# Editing an antibody against a DUF6888 protein

The target, a DUF6888 domain-containing protein from Nostocales (possibly a single domain of it): MEPTPEQKTVMYRICQQLTKMYTPIYLVTTDTRTGDLIIIAGEEIEASISPEGKVSYESTEAEF

The starting antibody Fv: VH: QVQLVQSGAEVKKPGASVKVSCKASGYTFTKYDMHWVRQAPGQGLEWMGETIAIFDLITYNEKFKGKATMTRDTSTSTAYMELSSLRSEDTAVYYCTIMPSKRLSNSYWGQGTLVTVSS VL: DIVMTQTPLSLSVTPGQPASISCRSSQSLLSETREEGLEWYLQKPGQSPKLLIYKVSNRASGVPDRFSGSGSGTGFTLKISRVEAEDVGVYYCFQSSHAQETFGGGTKLEIK

In silico complex, binder last:
């Protein structure tokens, strides 16, 4: 399943930022049930990008 | 105590620019996304965009692309929203706000900044 | 863009009586993996907005239990079981389920 143009743009920006943070990217994949683009990075960063480009994320690093 | 303290009211002429600041305290600035919302006199709330904090990723309301520029300075925990080419219809109160997310079950709002654009 | 339509535009309520405000989205807010990002805010006269409800039905901290939210998909409701004088103001729904986030037009609540 190919990402949408919106997903590709958002993924590019997130990957640029993760590179600036020296944060390794462990997984970039599409959830075939939803069409969401999933990025797993660093110790506890998990982001999802919906087909229209809505970002949802979890991270524990920023609080501590 | 979470606080968002905005810069003071501004009076501007058409064609000018304005930069509204929003100084955050009481939380880790880089952890929570910031939204900007405007309210023209006597009107409802209008979402202008958000900065996704961890990724420094900005999603603008399409209406304000090219008009609004959202930036931030993490060393001073301050967000900025700049409006260019001001017109009279840009007269409004502008709010910064932190809205609910997966890790926040509440919201916090600045006190608002009135920008008046008149000849 | 997703339009959020609130009804009524205004209502006048006797203290102690219930009130109900409707919010309808032009597109579904449902997702298989994400909770619906439907929020309710109250803006009291002269104040910044304050969160009442997030994720359709969860009360924000400090919000009285006389406020409740419900709905799914395209139709959402805020209910006040017993209106009090401090409830006066303008109520807004807000959706954050889509990348272009939008407020409803607002519902003014007054005391009769």
């Amino acid at each position: 399943m190919e990402p949408t143009p919106e997903q590709k743009t958002v993924m590019y920006r997130i990957c640029q930022q993760l590179t600036k943070m020296y944060t390794p990217i462990y997984l970039v994949t599409t959830d075939t049930r939803t069409g969401d683009l999933i990025i797993i990075a660093g110790e506890e960063i998990e982001a999802s990008i919906s087909p229209e480009g809505k970002v949802s994320y979890e991270s524990t690093e920023a609080e501590f | 105590q979470v606080q968002l303290v905005q810069s003071g009211a501004e009076v501007k002429k058409p064609g000018a620019s304005v930069k509204v600041s929003c100084k955050a305290s009481g939380y880790t600035f880089t952890k929570y996304d910031m939204h900007w919302v405007r309210q023209a006199p006597g009107q409802g709330l209008e979402w202008m965009g958000e900065t996704i904090a961890i990724f420094d990723l900005i999603t603008y309301n399409e209406k304000f692309k090219g008009k609004a520029t959202m930036t931030r300075d993490t060393s001073t925990s301050t967000a900025y929203m700049e409006l260019s080419s001001l017109r009279s219809e840009d007269t409004a109160v502008y709010y910064c706000t932190i809205m609910p997310s997966k890790r926040l079950s509440n919201s916090y709002w600045g006190q608002g900044t009135l920008v008046t654009v008149s000849s | 863009d997703i339009v959020m339509t609130q009804t009524p535009l205004s209502l006048s309520v006797t203290p102690g009586q219930p009130a109900s405000i409707s919010c309808r989205s032009s597109q579904s807010l449902l997702s298989e993996t994400r909770e619906e990002g439907l929020e309710w805010y109250l803006q009291k006269p002269g104040q910044s907005p304050k969160l009442l409800i997030y994720k359709v039905s969860n009360r924000a901290s400090g919000v009285p239990d006389r406020f409740s939210g419900s709905g799914s998909g395209t139709g959402f409701t805020l209910k006040i079981s017993r209106v009090e004088a401090e409830d006066v103001g303008v109520y807004y729904c807000f959706q954050s389920s889509h990348a272009q986030e939008t407020f409803g037009g607002g519902t003014k609540l007054e005391i009769k």

At the starting site, heavy-chain CDR-H2 covered a hydrophobic patch formed by target helix residues I14 and L18 and strand residues I45, A47, V55 and Y57. The light chain met a more polar region around target D36, E52 and K54. Numbering runs sequentially along each chain.

All structures and binding changes here came from a prediction model's assessment of the interface, not from measurement. Each variant was compared with the reference, the best design up to that point.

## 1. Light-chain position 99

The edit was A to V at position 99, in CDR-L3, where alanine rested against target K54. The variant was superior by the score and became the reference. Valine touched target E52, G53 and K54, and its backbone hydrogen-bonded to E52. Its two extra methyl groups probably filled space along this turn.

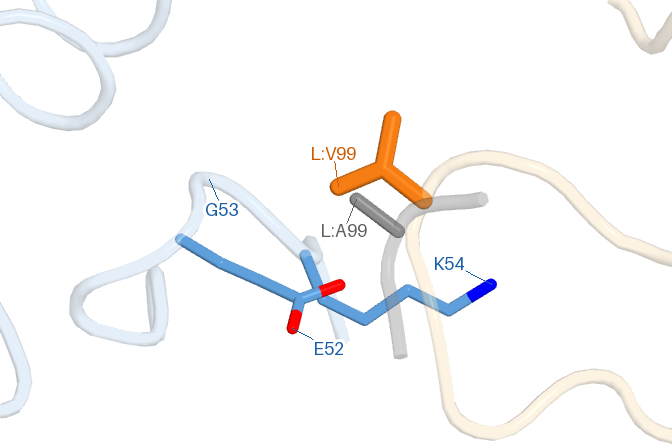
Light-chain A to V at position 99, with the old side chain gray, the new one orange and target E52, G53 and K54 blue. The close-ups each come from a single predicted structure, whose polar contacts are dashed; some don't hold up in repeat predictions, and the text doesn't count them.

## 2. Light-chain position 96

Here S became T at position 96, whose backbone hydrogen-bonded to target K54. The score was essentially unchanged, and the reference stayed. Threonine kept the bond, as expected for a main-chain contact.

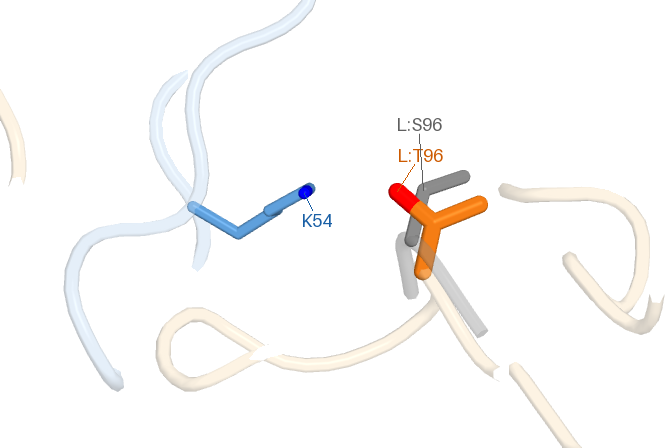
Light-chain S to T at position 96, with target K54.

## 3. Heavy-chain position 57 and light-chain position 99

This variant combined heavy-chain L to I at position 57, which touched target R13, with light-chain V to A at position 99, which covered target E52 through K54. The pair was computed to be unfavorable. Isoleucine added contact with target I14, but alanine lost G53. Undoing the earlier valine edit plausibly contributed, though the isoleucine was never tested alone.

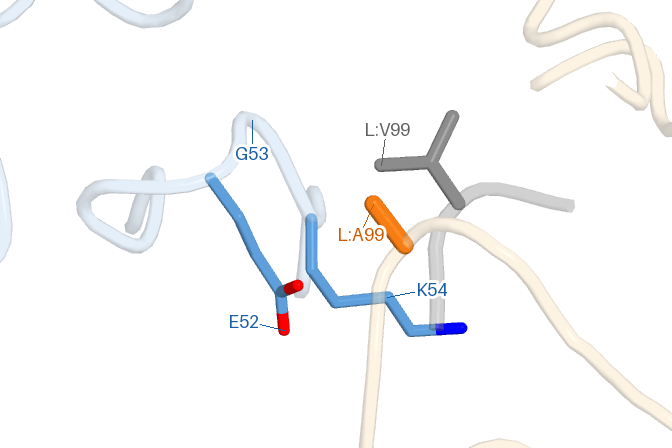
Light-chain V to A at position 99, with target E52, G53 and K54.

## 4. Heavy-chain position 55

The edit was F to Y at position 55, in CDR-H2. Phenylalanine lay against target I14, L18, I45, A47, V55 and Y57. By the model, this variant was far less likely to bind. Tyrosine lost L18, I45 and Y57. Burying a hydroxyl costs its bonds to water, and this greasy pocket probably offered neither room nor a partner for it.

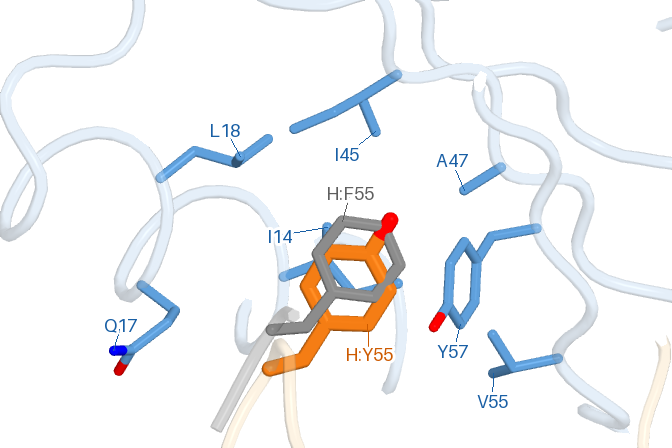
Heavy-chain F to Y at position 55, among target I14, L18, I45, A47, V55 and Y57.

## 5. Light-chain position 34

In CDR-L1, R became H at position 34. Arginine had formed a salt bridge with target D36, hydrogen-bonded to S48 and S56, and touched S50. The edit was computed to be about neutral and was not kept. Histidine made no lasting contact, but heavy-chain E50 gained a salt bridge with target K54, which may have compensated.

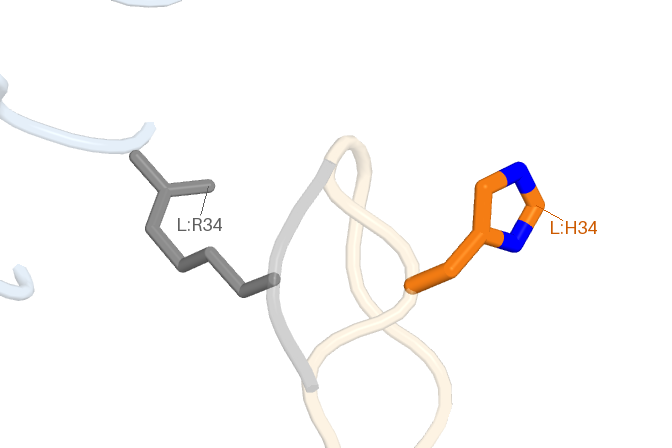
Light-chain R to H at position 34, with the old binder overlaid on the new pose.

## 6. Heavy-chain position 54 and light-chain position 97

Heavy-chain I to Q at position 54 came with light-chain S to T at position 97. Isoleucine had contacted target I45 and Y57, while serine only grazed K54. The variant was inferior by the score. Both replacements kept those neighbors. A polar amide may suit the hydrophobic patch poorly, but either edit could have been responsible.

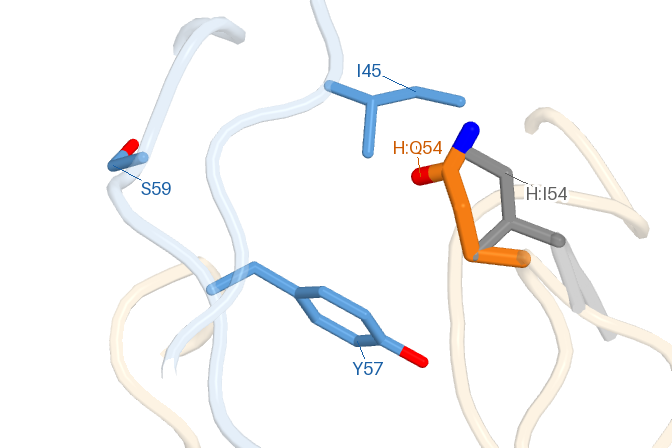
Heavy-chain I to Q at position 54, with target I45, Y57 and S59.

## 7. Heavy-chain position 103

The edit was R to M at position 103, in CDR-H3. Arginine had hydrogen-bonded to target S59 and leaned against E61. The model judged this variant more likely to bind, making it the reference. Methionine lay along target Y57, E58 and S59. A flexible, uncharged chain probably fitted this stretch at a lower cost in shed water, outweighing the lost hydrogen bonds.

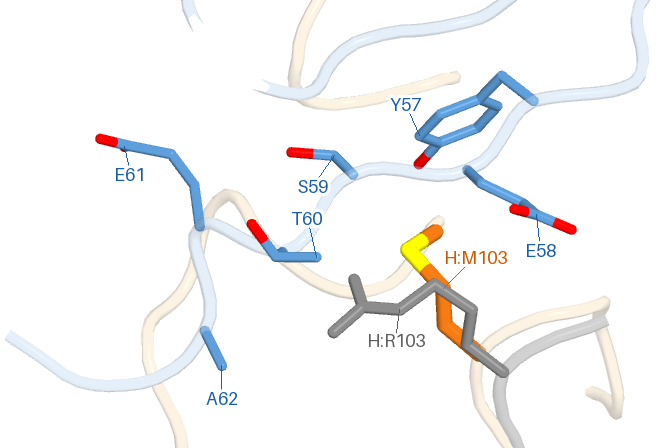
Heavy-chain R to M at position 103, with target Y57, E58, S59 and E61.

## 8. Light-chain positions 33 and 99

The edits were T to Y at position 33 and V to W at position 99. Threonine had touched target T34 and hydrogen-bonded to D36, and valine had covered E52 through K54. The combination was computed to be strongly unfavorable. The model could not place the antibody reliably, so there were no contacts to interpret. Either large ring might have crowded the interface.

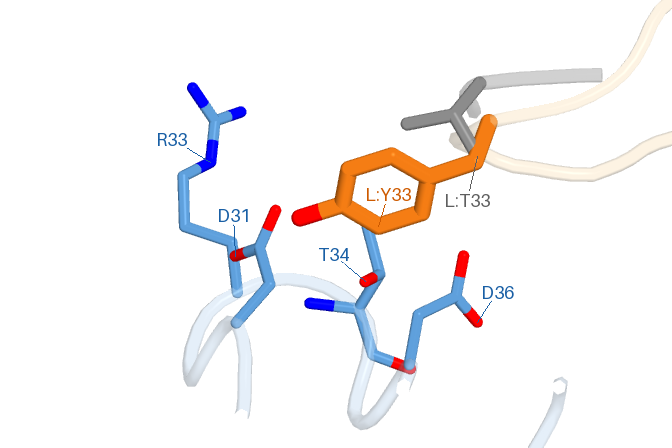
Light-chain T to Y at position 33, overlaid on the earlier design's pose, with target R33, T34 and D36.

## 9. Light-chain position 32

Here E became P at position 32, where glutamate only brushed target R33 and T34. By the score, the variant was inferior. Proline held no stable contact, and distant contacts shifted, with heavy-chain F55 losing target Y57. Proline restricts the backbone, so it may have reshaped CDR-L1 and altered how the antibody sat.

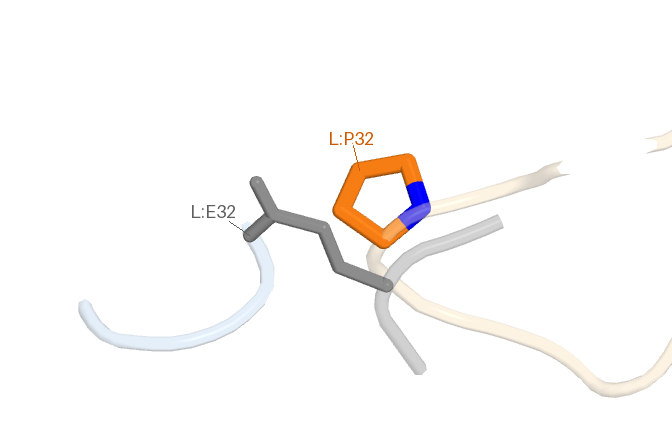
Light-chain E to P at position 32, with the old binder overlaid on the new pose.

## 10. Light-chain position 97

The edit S to T at position 97 was now made alone, at a serine that scarcely reached target K54. The variant was less likely to bind, by the model. Threonine was equally peripheral, so the contacts offered no explanation. This edit could therefore have contributed to the result of variant 6.

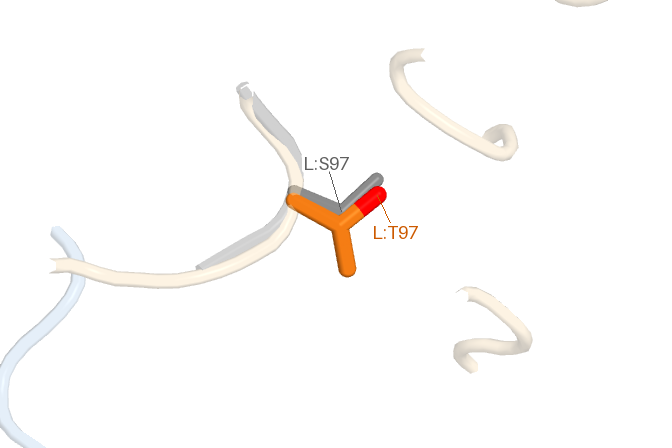
Light-chain S to T at position 97.

## 11. Heavy-chain positions 33 and 54

This variant paired D to A at position 33, in CDR-H1, with I to L at position 54. Aspartate had hydrogen-bonded to target Y57, and isoleucine had touched I45 and Y57. The pair was computed to be favorable, and both edits entered the reference. Alanine bonded to Y57 through a backbone hydrogen bond, while leucine contacted Y57 and F64. Removing a charge beside the aromatic ring may have helped, as may leucine's different reach, but neither edit was isolated.

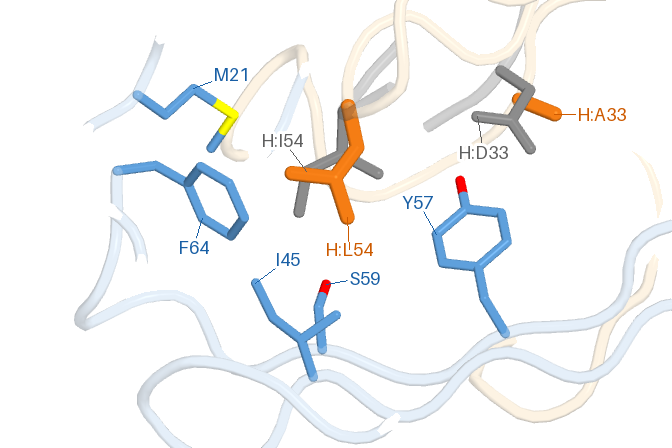
Heavy-chain D to A at position 33 and I to L at position 54, with target I45, Y57 and F64.

## 12. Light-chain position 99

The edit was V to Y at position 99, where valine lay against target E52, G53 and K54. This variant was inferior by the score. Tyrosine retained the backbone bond to E52 but no longer packed against it, and heavy-chain contacts with target E61 and F64 disappeared. The turn seemed to suit a medium-sized side chain better than a ring.

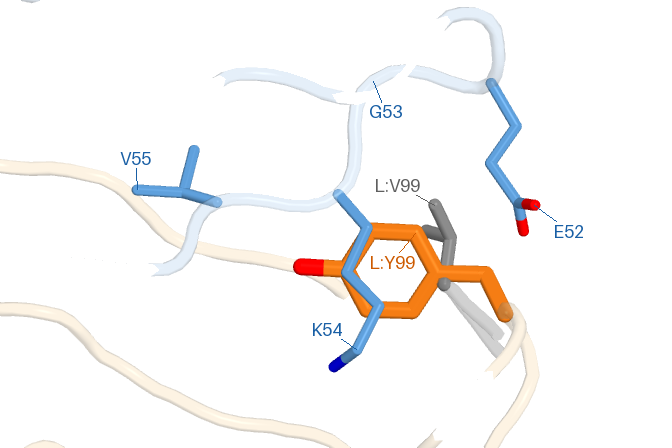
Light-chain V to Y at position 99, with target E52, G53 and K54.

## 13. Heavy-chain position 102

In CDR-H3, K became L at position 102, where lysine rested on target E58. By the model, binding was about equally likely, and the reference stood. Leucine touched target S56, Y57 and E58. The wider contact brought no clear gain, and the positive charge appeared dispensable.

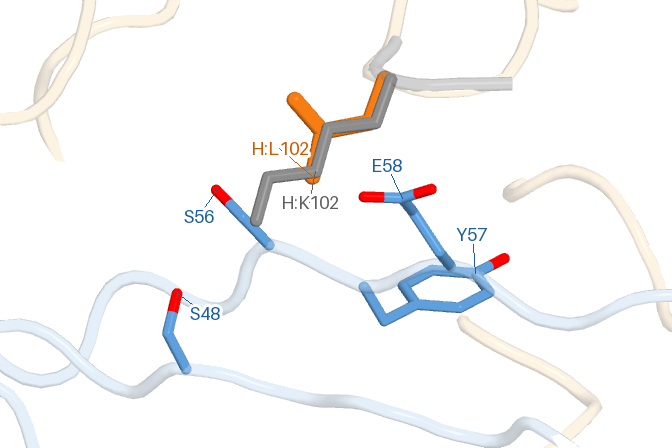
Heavy-chain K to L at position 102, with target S56, Y57 and E58.

## 14. Heavy-chain position 54 and light-chain position 97

Heavy-chain L to F at position 54 accompanied light-chain S to T at position 97. Leucine had contacted target Y57 and F64, and serine had skimmed K54. Together the edits were computed to be unfavorable. Phenylalanine traded F64 for I45 and S59, and heavy-chain A33 lost its bond to target Y57. Since the threonine had been unfavorable alone, the ring's own effect remained uncertain.

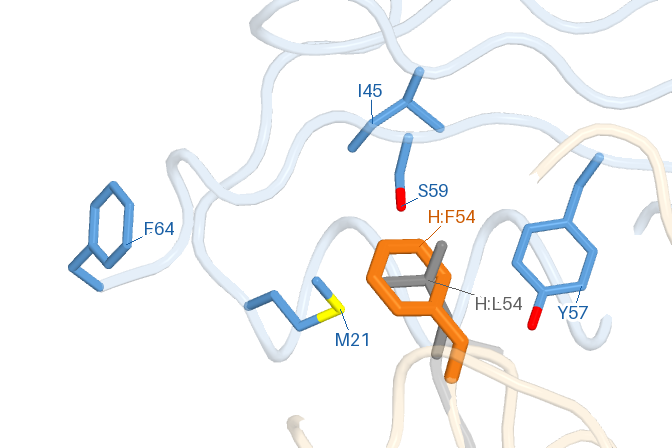
Heavy-chain L to F at position 54, with target I45, Y57, S59 and F64.

## 15. Heavy-chain position 52 and light-chain position 99

The edits were heavy-chain I to F at position 52, which touched target V55 and Y57, and light-chain V to Y at position 99, beside target E52 through K54. The variant was far inferior by the score, and no trustworthy binding arrangement emerged. Tyrosine alone had done less harm, suggesting that phenylalanine added to the damage, perhaps by crowding the strand.

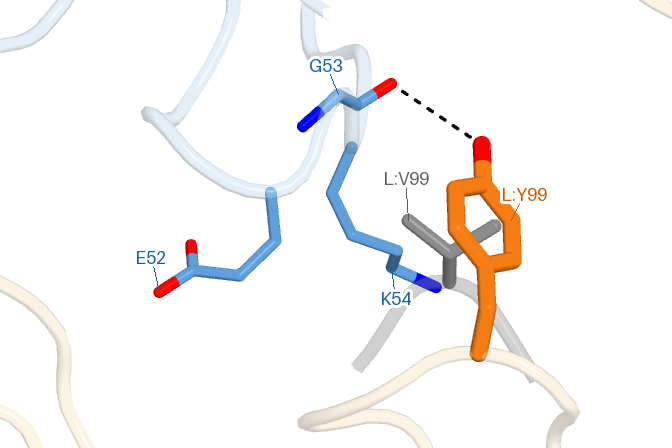
Light-chain V to Y at position 99, with target E52, G53 and K54.

## 16. Heavy-chain positions 102 and 103

This variant combined K to Y at position 102, which touched target E58, with M to E at position 103, which covered Y57 through S59. The model found it less likely to bind. Tyrosine hydrogen-bonded to E58, but glutamate lost methionine's packing and brought a negative charge near that same acidic residue. Repulsion was a plausible cause, though the edits were not separated.

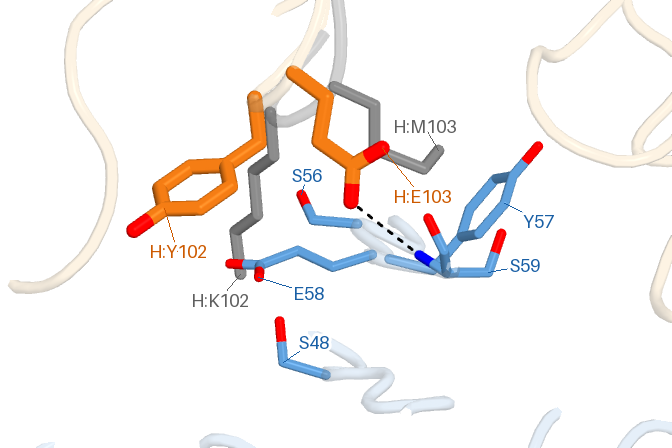
Heavy-chain K to Y at position 102 and M to E at position 103, with target Y57, E58 and S59.

## What the predictions favored

Variant 11 was the best overall, far superior to the start by the score and with a confidently modelled interface. It carried light-chain A to V at position 99, and heavy-chain D to A at position 33, I to L at position 54 and R to M at position 103.

Its sequence: VH: QVQLVQSGAEVKKPGASVKVSCKASGYTFTKYAMHWVRQAPGQGLEWMGETIALFDLITYNEKFKGKATMTRDTSTSTAYMELSSLRSEDTAVYYCTIMPSKMLSNSYWGQGTLVTVSS VL: DIVMTQTPLSLSVTPGQPASISCRSSQSLLSETREEGLEWYLQKPGQSPKLLIYKVSNRASGVPDRFSGSGSGTGFTLKISRVEAEDVGVYYCFQSSHVQETFGGGTKLEIK

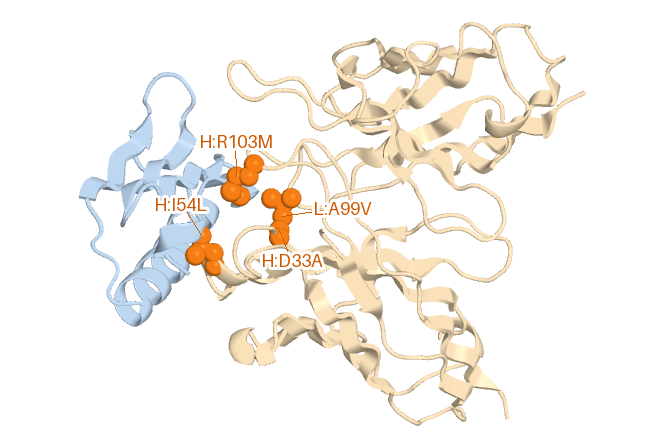
The final complex, with the target pale blue, the binder pale orange and the changed side chains as orange spheres.

The predictions favored a nonpolar heavy-chain surface around target Y57: phenylalanine at position 55, aliphatic residues at 52 and 54, and methionine at 103. Alanine at 33 was favorable together with leucine at 54, while position 102 accepted lysine or leucine.

On the light chain, they favored valine at 99 against the target's E52 to K54 turn, flanked by polar contacts from S96, H98 and E101. Light-chain R34 paired with target D36 but proved replaceable by histidine.

The changes to avoid were a hydroxyl on heavy-chain F55 and, on the light chain, a large ring at 99, proline at 32 and threonine at 97. Paired edits also argued, less firmly, against a ring at heavy-chain position 52 and a negative charge at heavy-chain position 103, beside target E58.